User: The target is a putative transcriptional regulator, or possibly one domain of it, and the binder is an antibody Fv.

Target sequence: MNANLAPKKLRVRASVLDQARRLCGFTSDEQLGAELGLSSTTVRNLRHGRTSPTLITALKISRLAGVPIEGLIVEQADESAPAA

Starting Fv: VH: EVQLVESGPALVKPTQTLTLTCSFSGFSLSTIGVILSWIRQPPGKALEWLALILSLSSSYYITYSSSLKTRLTISKDTSKSQVVLTMTNMDPVDTATYYCARSLPDFENNSYYVDLWGRGTLVTVSS VL: QPVLTQPPSASGTPGQRVTISCSGSSSNIGGYGASWYQQVPGTAPKLLIYGNSDRPSGVPDRFSGSKSATSASLAISGLQSEDEADYYCAALDSSLSDALVFGGGTKLTVL

Modelled complex:
Amino acid sequence: MNANLAPKKLRVRASVLDQARRLCGFTSDEQLGAELGLSSTTVRNLRHGRTSPTLITALKISRLAGVPIEGLIVEQADESAPAA
Amino acid sequence: EVQLVESGPALVKPTQTLTLTCSFSGFSLSTIGVILSWIRQPPGKALEWLALILSLSSSYYITYSSSLKTRLTISKDTSKSQVVLTMTNMDPVDTATYYCARSLPDFENNSYYVDLWGRGTLVTVSS
Amino acid sequence: QPVLTQPPSASGTPGQRVTISCSGSSSNIGGYGASWYQQVPGTAPKLLIYGNSDRPSGVPDRFSGSKSATSASLAISGLQSEDEADYYCAALDSSLSDALVFGGGTKLTVL
């Protein structure tokens, strides 16, 4: 793959989810999940870095947390050309 | 005036690389939430999404169609209101009208929608 | 991969109401908002409906959209000859990541 602008992996930090909960007045990941249309298990997986969100989910979290979306993007930790 | 204009060759031979440029005016990719997409339409067939680019404060987020990702590349000159799509190893089945499009997020409904389409450019892949 | 299914054609006479369906699944219309596009032959598509039922500025209120479970519907009331066009639905699909998936299109003929 030859790209000037290689794809980057989305990752949500626990602190960003905590910020979203604080700004929305949510006291649990279950409440945050309901707002995001996600199960509490999915939110926990995001919190622990086990899974990447879809772009639309990342944009919603960015809006709720007041964090620019680039704060949810990580560099490609595995720079293998075809799989990442 | 908000505009999107596609430019590129009308005819490409099999195995050649297609390069398309989307020139846009009247808006900025730096606006948060603005997505630029490439979408194609083979004659008489459905629309097919190819790729998107989203501006970040100092870089870009890019995603490609999974079936075509090994053939697609988006590039952008930081000083120009242009996005370039490159598609390698063209085949007659890639004959289509190629659109540059602006998409906006709809957070309430977990979606994107295309609010602005370029006029499209027909690319024919033929010997 | 006919993710979103539309009837290939529809017809009506001026003044009538015509409905165009878009059948999806829980992985797309069931979880993601639908949008609709009008394409007059020889031209680019144009947004008619987003968010299942929202009309952008400049789209007449005789165009309306709705969603029920995993299907979306476009209704055109007071049909006019200029409504003769192709109509496409679209939505995200969870199996296709960030891709916007389009239906196969419906050719509307105004008799």

Where is the site?

Reply: It spans helical target residues, including L55, I56, L59, K60, R63 and E70, and loop residues such as L5, K8, L10 and I73. Numbering is sequential along each chain, and antibody residues are always marked heavy or light. All structures and binding effects here come from prediction rather than experiment. Each mutant is compared with the parent sequence, the best design so far.

User: What happens with heavy L52Y, heavy Y112L and light L92F?

Reply: Heavy L52 rests on target L55, light L92 meets I56, and heavy Y112 has no lasting contact. The mutant is about level by the score, so the parent sequence stays. Heavy Y52 keeps L55, heavy L112 reaches I56, and light F92 covers T54 and I56, but the added contact brings no net gain.

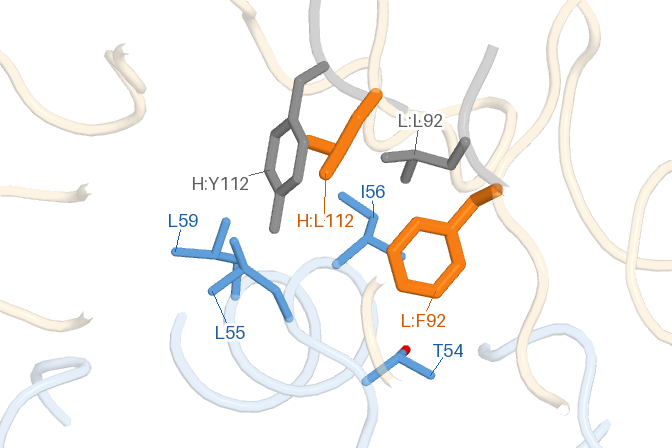
Light L92F and heavy Y112L near target T54, L55, I56 and L59, with old side chains gray, new ones orange and target residues blue. Dashes in these pictures mark polar contacts in a single prediction; the description keeps to bonds found in a majority of the models.

User: And heavy Y61A with heavy F107K?

Reply: Heavy Y61, in CDR-H2, lies against target L10 and L55, while heavy F107, in CDR-H3, spans I56, L59, K60 and R63. This pair is inferior by the score, and no reliable complex emerges. Losing two rings probably strips away hydrophobic packing, and lysine brings positive charge toward K60 and R63.

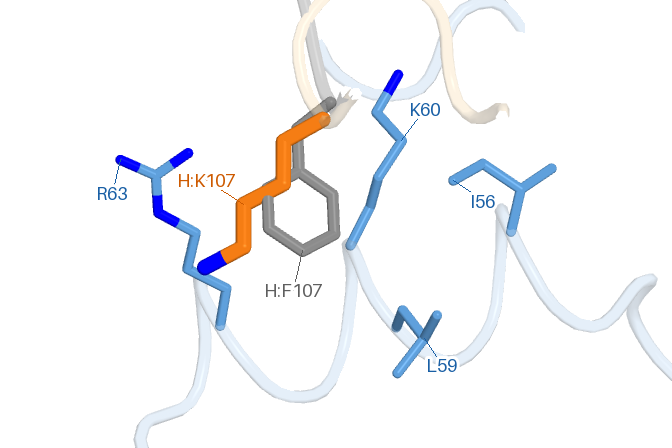
Heavy F107K laid onto the parent pose, beside target I56, L59, K60 and R63.

User: What about heavy S58T, heavy S59D and light L92T?

Reply: In CDR-H2, heavy S58 makes no regular contact and heavy S59 grazes target K8; light L92 touches I56. The mutant is superior by the score and becomes the parent sequence. Heavy D59 forms a salt bridge with K8, heavy T58 brushes E70, and light T92 lets go of I56. The charge pair is the likeliest benefit, though the changes are not separated.

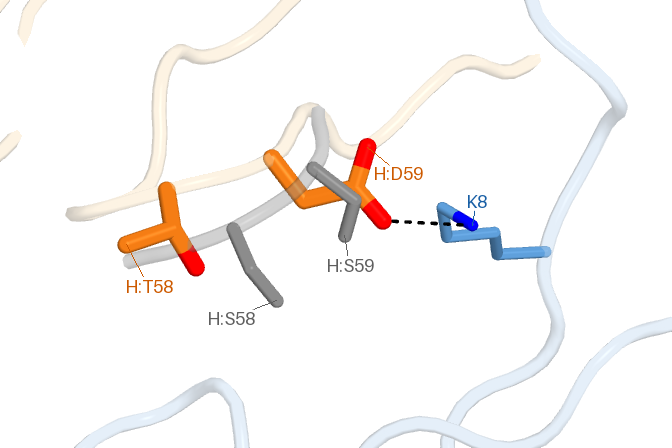
Heavy S59D and S58T with target K8.

User: Heavy Y61D and heavy D106A?

Reply: Heavy Y61 now contacts target K8, L10 and L55, and heavy D106 skims I56. By the score this is far inferior, with no dependable placement. Even near K8, a carboxylate is probably a poor replacement for a ring lying against two leucines.

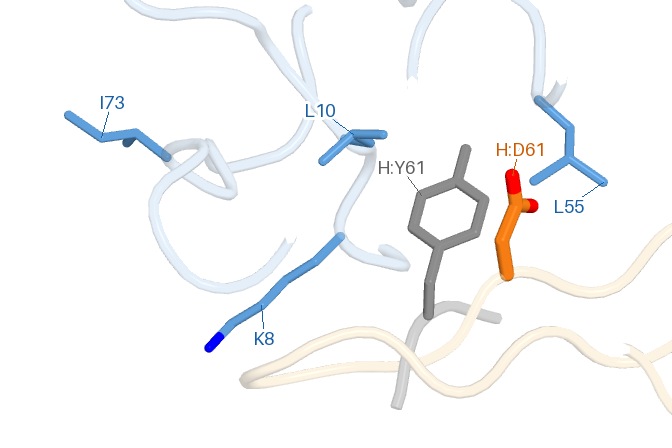
Heavy Y61D among target K8, L10, L55 and I73.

User: How do heavy T58S and heavy F107Y fare?

Reply: Heavy T58 brushes target E70. Heavy F107 covers its four partners and makes a backbone hydrogen bond to K60. The score is essentially unchanged, and the parent sequence stands. Heavy S58 loses the faint contact, while heavy Y107 preserves all of phenylalanine's, suggesting that either ring fits.

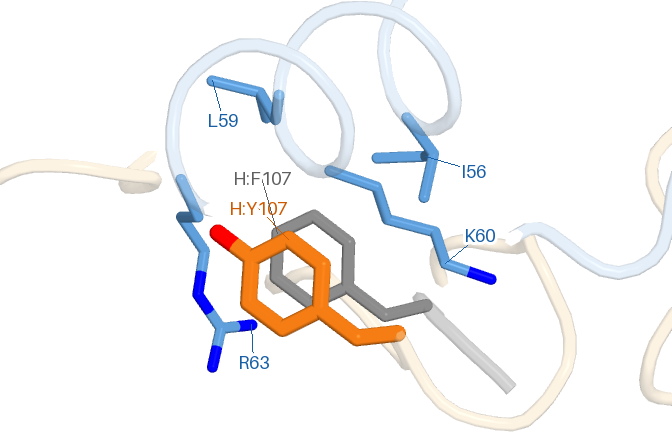
Heavy F107Y with target I56, L59, K60 and R63.

User: Take heavy Y60Q, Y61V and P105L.

Reply: Heavy Y60 leans on target L5, heavy Y61 on K8, L10 and L55, and heavy P105 lightly on I56. The result is far inferior by the score, and its binding mode is uncertain. Removing adjacent rings may cost too much surface, and replacing proline could loosen CDR-H3.

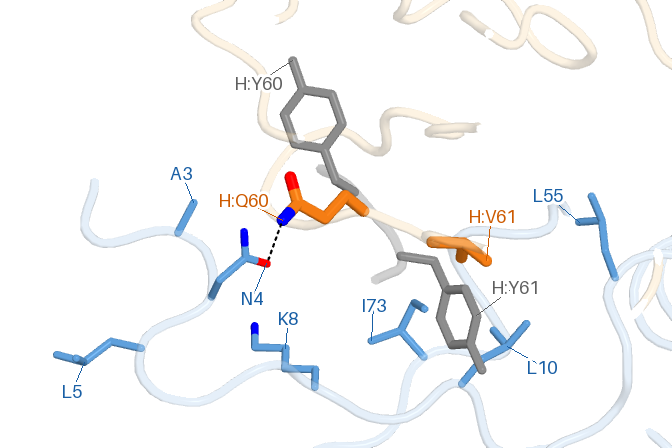
Heavy Y61V and Y60Q near target L5, K8, L10 and L55.

User: What of heavy L52M, Y61F and Y112R?

Reply: Heavy L52 meets target L55, heavy Y61 has the same partners, and heavy Y112 now lies against I56. This mutant is inferior by the score. The pose shifts: heavy M52 retains L55, heavy F61 adds K9 and I73, and heavy R112 only skims L55. Trading a ring for a charge beside I56 may hurt, but no single cause is isolated.

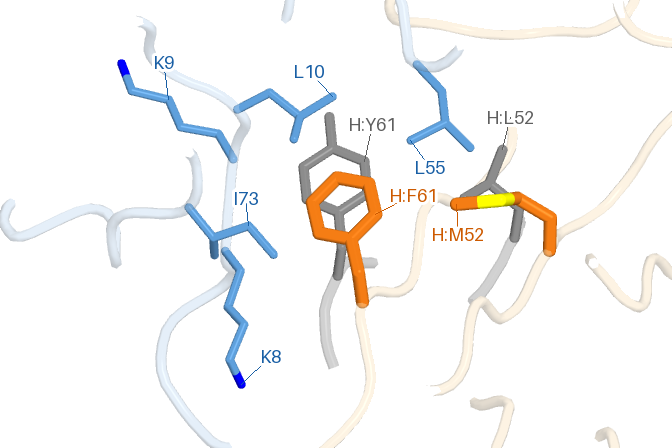
Heavy Y61F and L52M with target K8, K9, L10, L55 and I73.

User: Heavy D59N together with heavy F107R?

Reply: Heavy D59 pairs with target K8, and heavy F107 covers the patch from I56 to R63. The score marks this as far inferior, without a trustworthy pose. Neutral asparagine cannot form the salt bridge, and K60 and R63 may repel arginine.

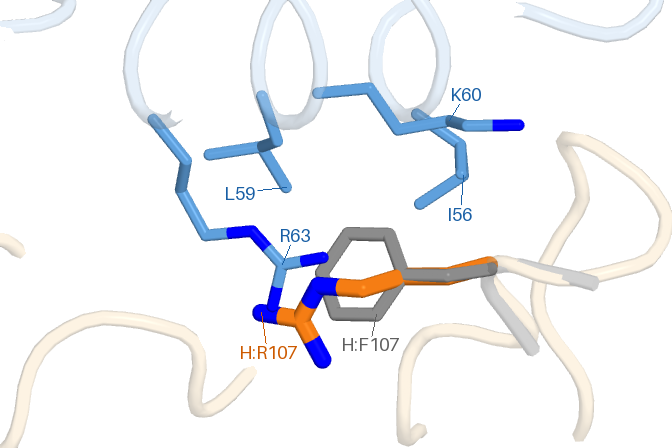
Heavy F107R overlaid on the parent pose, near target I56, L59, K60 and R63.

User: And heavy D59N with heavy I35P and Y112T?

Reply: Besides the bridge from heavy D59 to target K8, heavy I35 in CDR-H1 grazes L55 and heavy Y112 contacts I56. This too is far inferior by the score, with the complex unresolved. The lost charge is again a suspect, although proline could distort the backbone and threonine offers less surface.

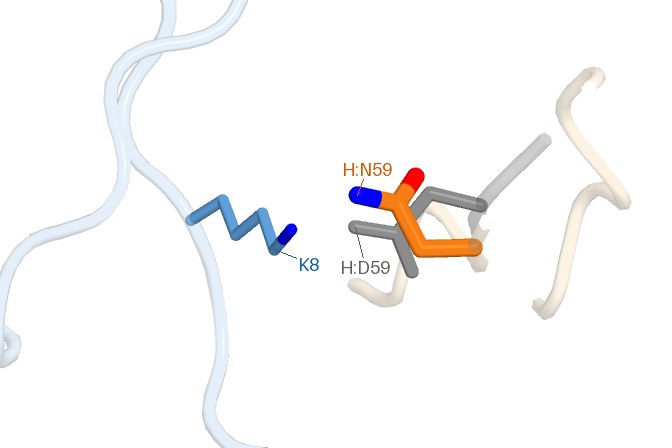
Heavy D59N beside target K8.

User: What do heavy L52I and S57R do?

Reply: Heavy L52 sits against target L55, and heavy S57 hydrogen-bonds to E70 through both backbone and side chain. The mutant is comparable by the score and is not adopted. Heavy I52 only just reaches L55. Heavy R57 keeps the backbone bond and lies along E70 without a salt bridge, so serine's hydroxyl seems replaceable.

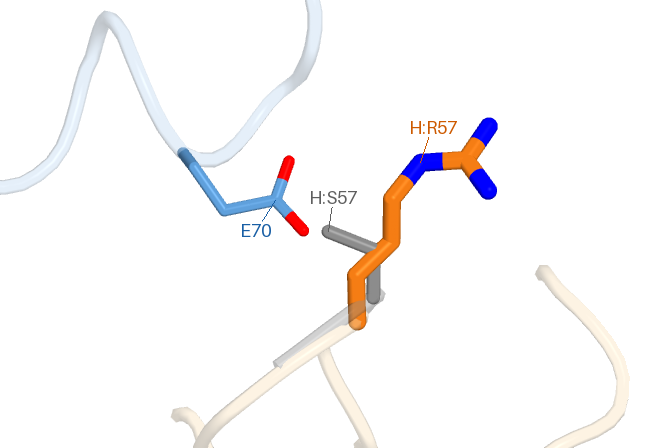
Heavy S57R with target E70.

User: Heavy S57G and Y112H?

Reply: Heavy S57 has those bonds to target E70, and heavy Y112 touches I56. By the score, the pair is inferior. Heavy H112 holds on to I56, but heavy G57 loses both bonds, perhaps because glycine makes the loop more flexible.

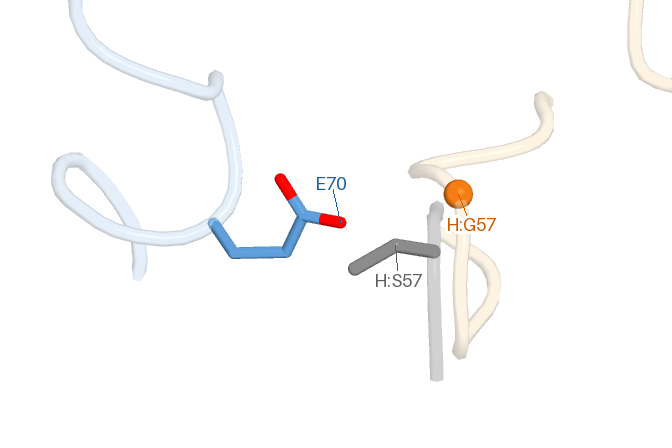
Heavy S57G next to target E70.

User: Suppose heavy S57G comes with heavy N110Q and light D98G.

Reply: Heavy S57 bonds to target E70, and heavy N110 to K60 and the L36 backbone. Light D98, in CDR-L3, contacts T54 and L55 and bonds to the L55 backbone. That combination is far inferior by the score and cannot be positioned reliably. Disturbing three hydrogen-bonding sites at once probably removes too much anchoring.

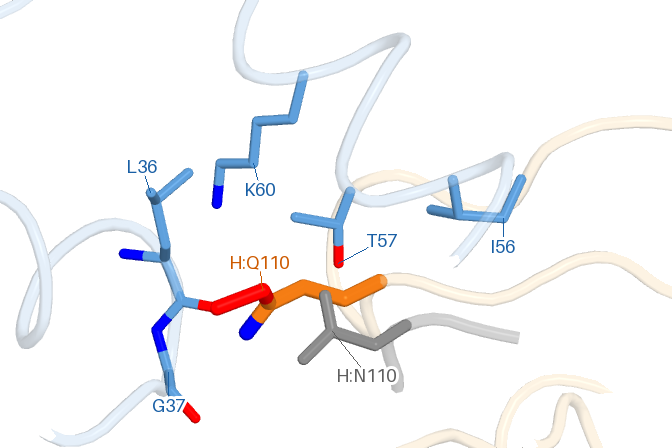
Heavy N110Q near target L36, G37 and K60.

User: How about heavy I32F and light S97G?

Reply: Neither heavy I32, in CDR-H1, nor light S97, in CDR-L3, consistently touches the target. The mutant is far superior by the score and takes over as the parent sequence. Heavy F32 settles against target L59 and R63, and heavy L54 also gains L59, while light G97 makes no stable contact. The ring plausibly covers helix surface that isoleucine misses, though glycine may contribute indirectly.

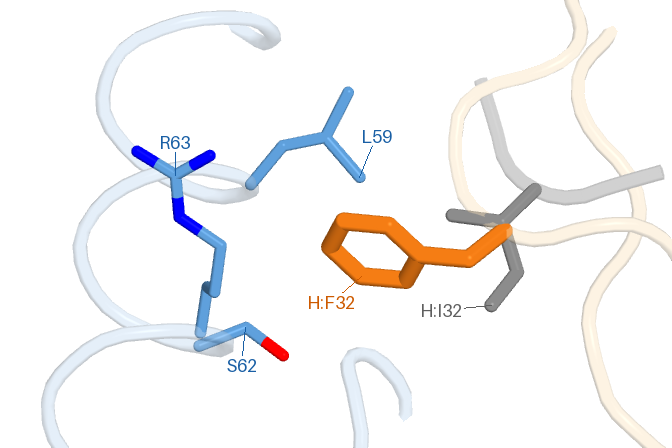
Heavy I32F with target L59, S62 and R63.

User: Then heavy F32M and S57Y?

Reply: Heavy F32 rests on target L59 and R63, and heavy S57 bonds to E70. Here the score is far inferior. Heavy M32 loses R63 and scarcely reaches L59, while heavy Y57 keeps the backbone bond and leans on E70. This supports a role for the ring at heavy 32, although tyrosine could share the blame.

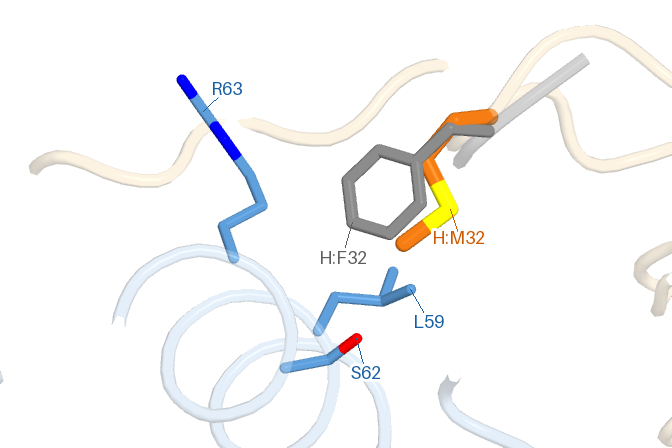
Heavy F32M near target L59, S62 and R63.

User: What follows from heavy E108K and light Y32G?

Reply: Heavy E108, in CDR-H3, and light Y32, in CDR-L1, both lack persistent target contacts. Superior by the score, this mutant becomes the parent sequence. Neither new residue engages the target. Elsewhere, heavy Y60 gains packing and a hydrogen bond to the backbone of target A6, and heavy D59 reaches I73, while heavy L54 loses L55 and L59. The contacts do not clearly explain the gain.

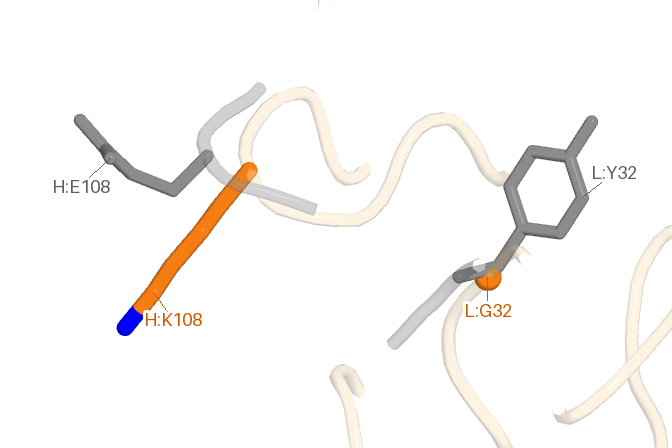
Light Y32G and heavy E108K, with no target residue close enough to be drawn.

User: Heavy Y61W and D106S?

Reply: Heavy Y61 now touches target K8, K9, L10 and L55, and heavy D106 skims I56. The mutant proves inferior by the score. Heavy W61 keeps both leucines but exchanges the lysines for T54, A58 and I69, and heavy S106 loses contact. Heavy Y60 also releases A6, so the larger ring may unsettle its neighbors.

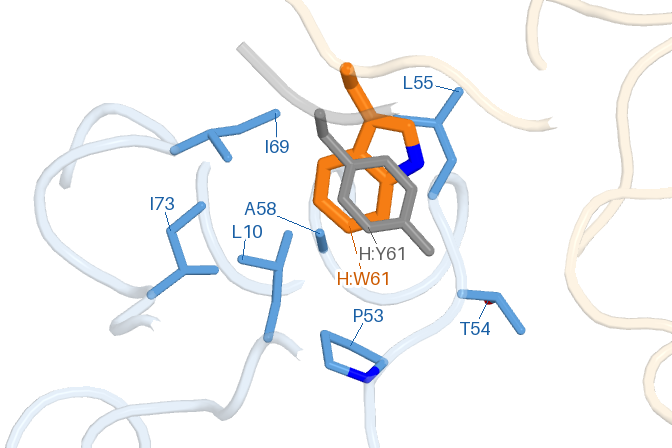
Heavy Y61W among target L10, T54, L55, A58 and I69.

User: And heavy P105R with N110H?

Reply: Heavy P105 grazes target I56, and heavy N110 bonds to K60 and the L36 backbone. They give a far inferior score and no credible docking. Histidine may not reproduce the amide's geometry, and arginine removes a loop constraint while adding charge near a basic patch.

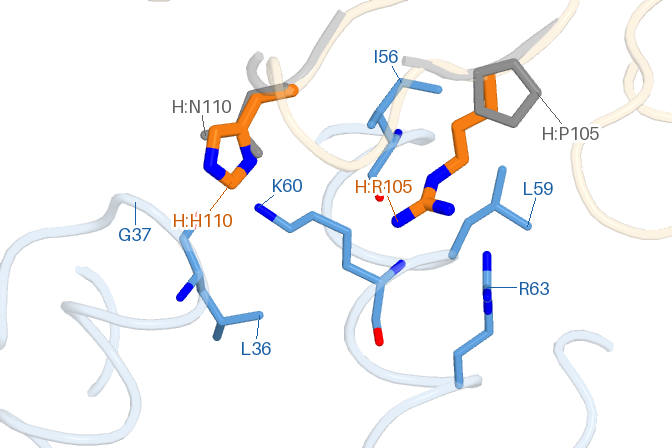
Heavy N110H and P105R placed on the parent pose, near target L36, I56, K60 and R63.

User: What about heavy D59H and Y61E?

Reply: Heavy D59 bridges to target K8 and touches I73, while heavy Y61 contacts K8, K9, L10 and L55. By the score the mutant is far inferior, and its pose is undetermined. Moving the negative charge probably sacrifices both the existing salt bridge and the ring's packing.

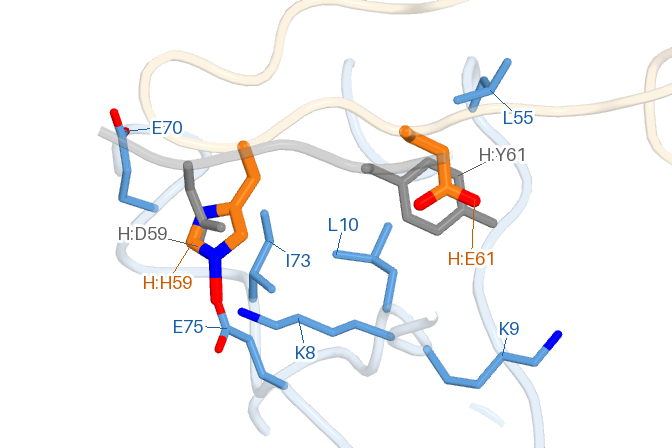
Heavy Y61E and D59H near target K8, K9, L10, L55 and I73.

User: Which design is best overall?

Reply: The one carrying heavy I32F, S58T, S59D and E108K with light Y32G, L92T and S97G. It is far superior to the start by the score, with a confidently predicted interface.

Final Fv: VH: EVQLVESGPALVKPTQTLTLTCSFSGFSLSTFGVILSWIRQPPGKALEWLALILSLSTDYYITYSSSLKTRLTISKDTSKSQVVLTMTNMDPVDTATYYCARSLPDFKNNSYYVDLWGRGTLVTVSS VL: QPVLTQPPSASGTPGQRVTISCSGSSSNIGGGGASWYQQVPGTAPKLLIYGNSDRPSGVPDRFSGSKSATSASLAISGLQSEDEADYYCAATDSSLGDALVFGGGTKLTVL

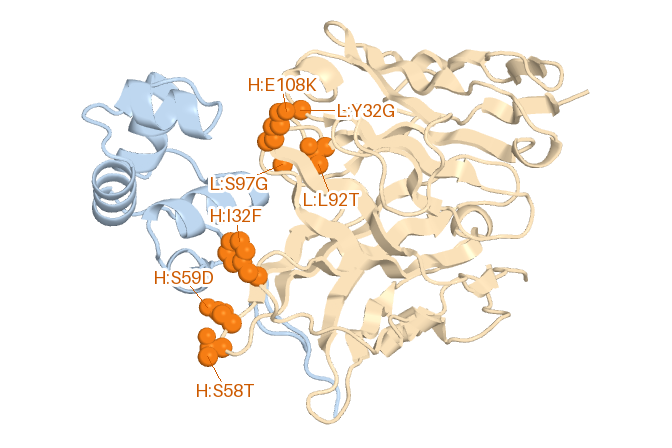
The whole final complex, with the target pale blue, the binder pale orange and side chains that differ from the start as orange spheres.

User: What does this target want from a binder?

Reply: The predictions favor aromatic rings on its hydrophobic surfaces: phenylalanine at heavy 32 against target L59 and R63, phenylalanine or tyrosine at heavy 107 across I56, L59, K60 and R63, and tyrosine at heavy 61 against L10 and L55. Around these, they favor aspartate at heavy 59 for K8, asparagine at heavy 110 for L36 and K60, and aspartate at light 98 for the L55 backbone. Heavy Y60 and the heavy framework hold the target's N-terminal stretch, the framework partly through backbone bonds to A3 and L5.

The predictions disfavor small or acidic residues at heavy 61, positive charge at heavy 107, losing the charge at heavy 59, and glycine at heavy 57. Because every mutant combines changes, these preferences remain inferences, and extra contacts alone do not ensure better predicted binding.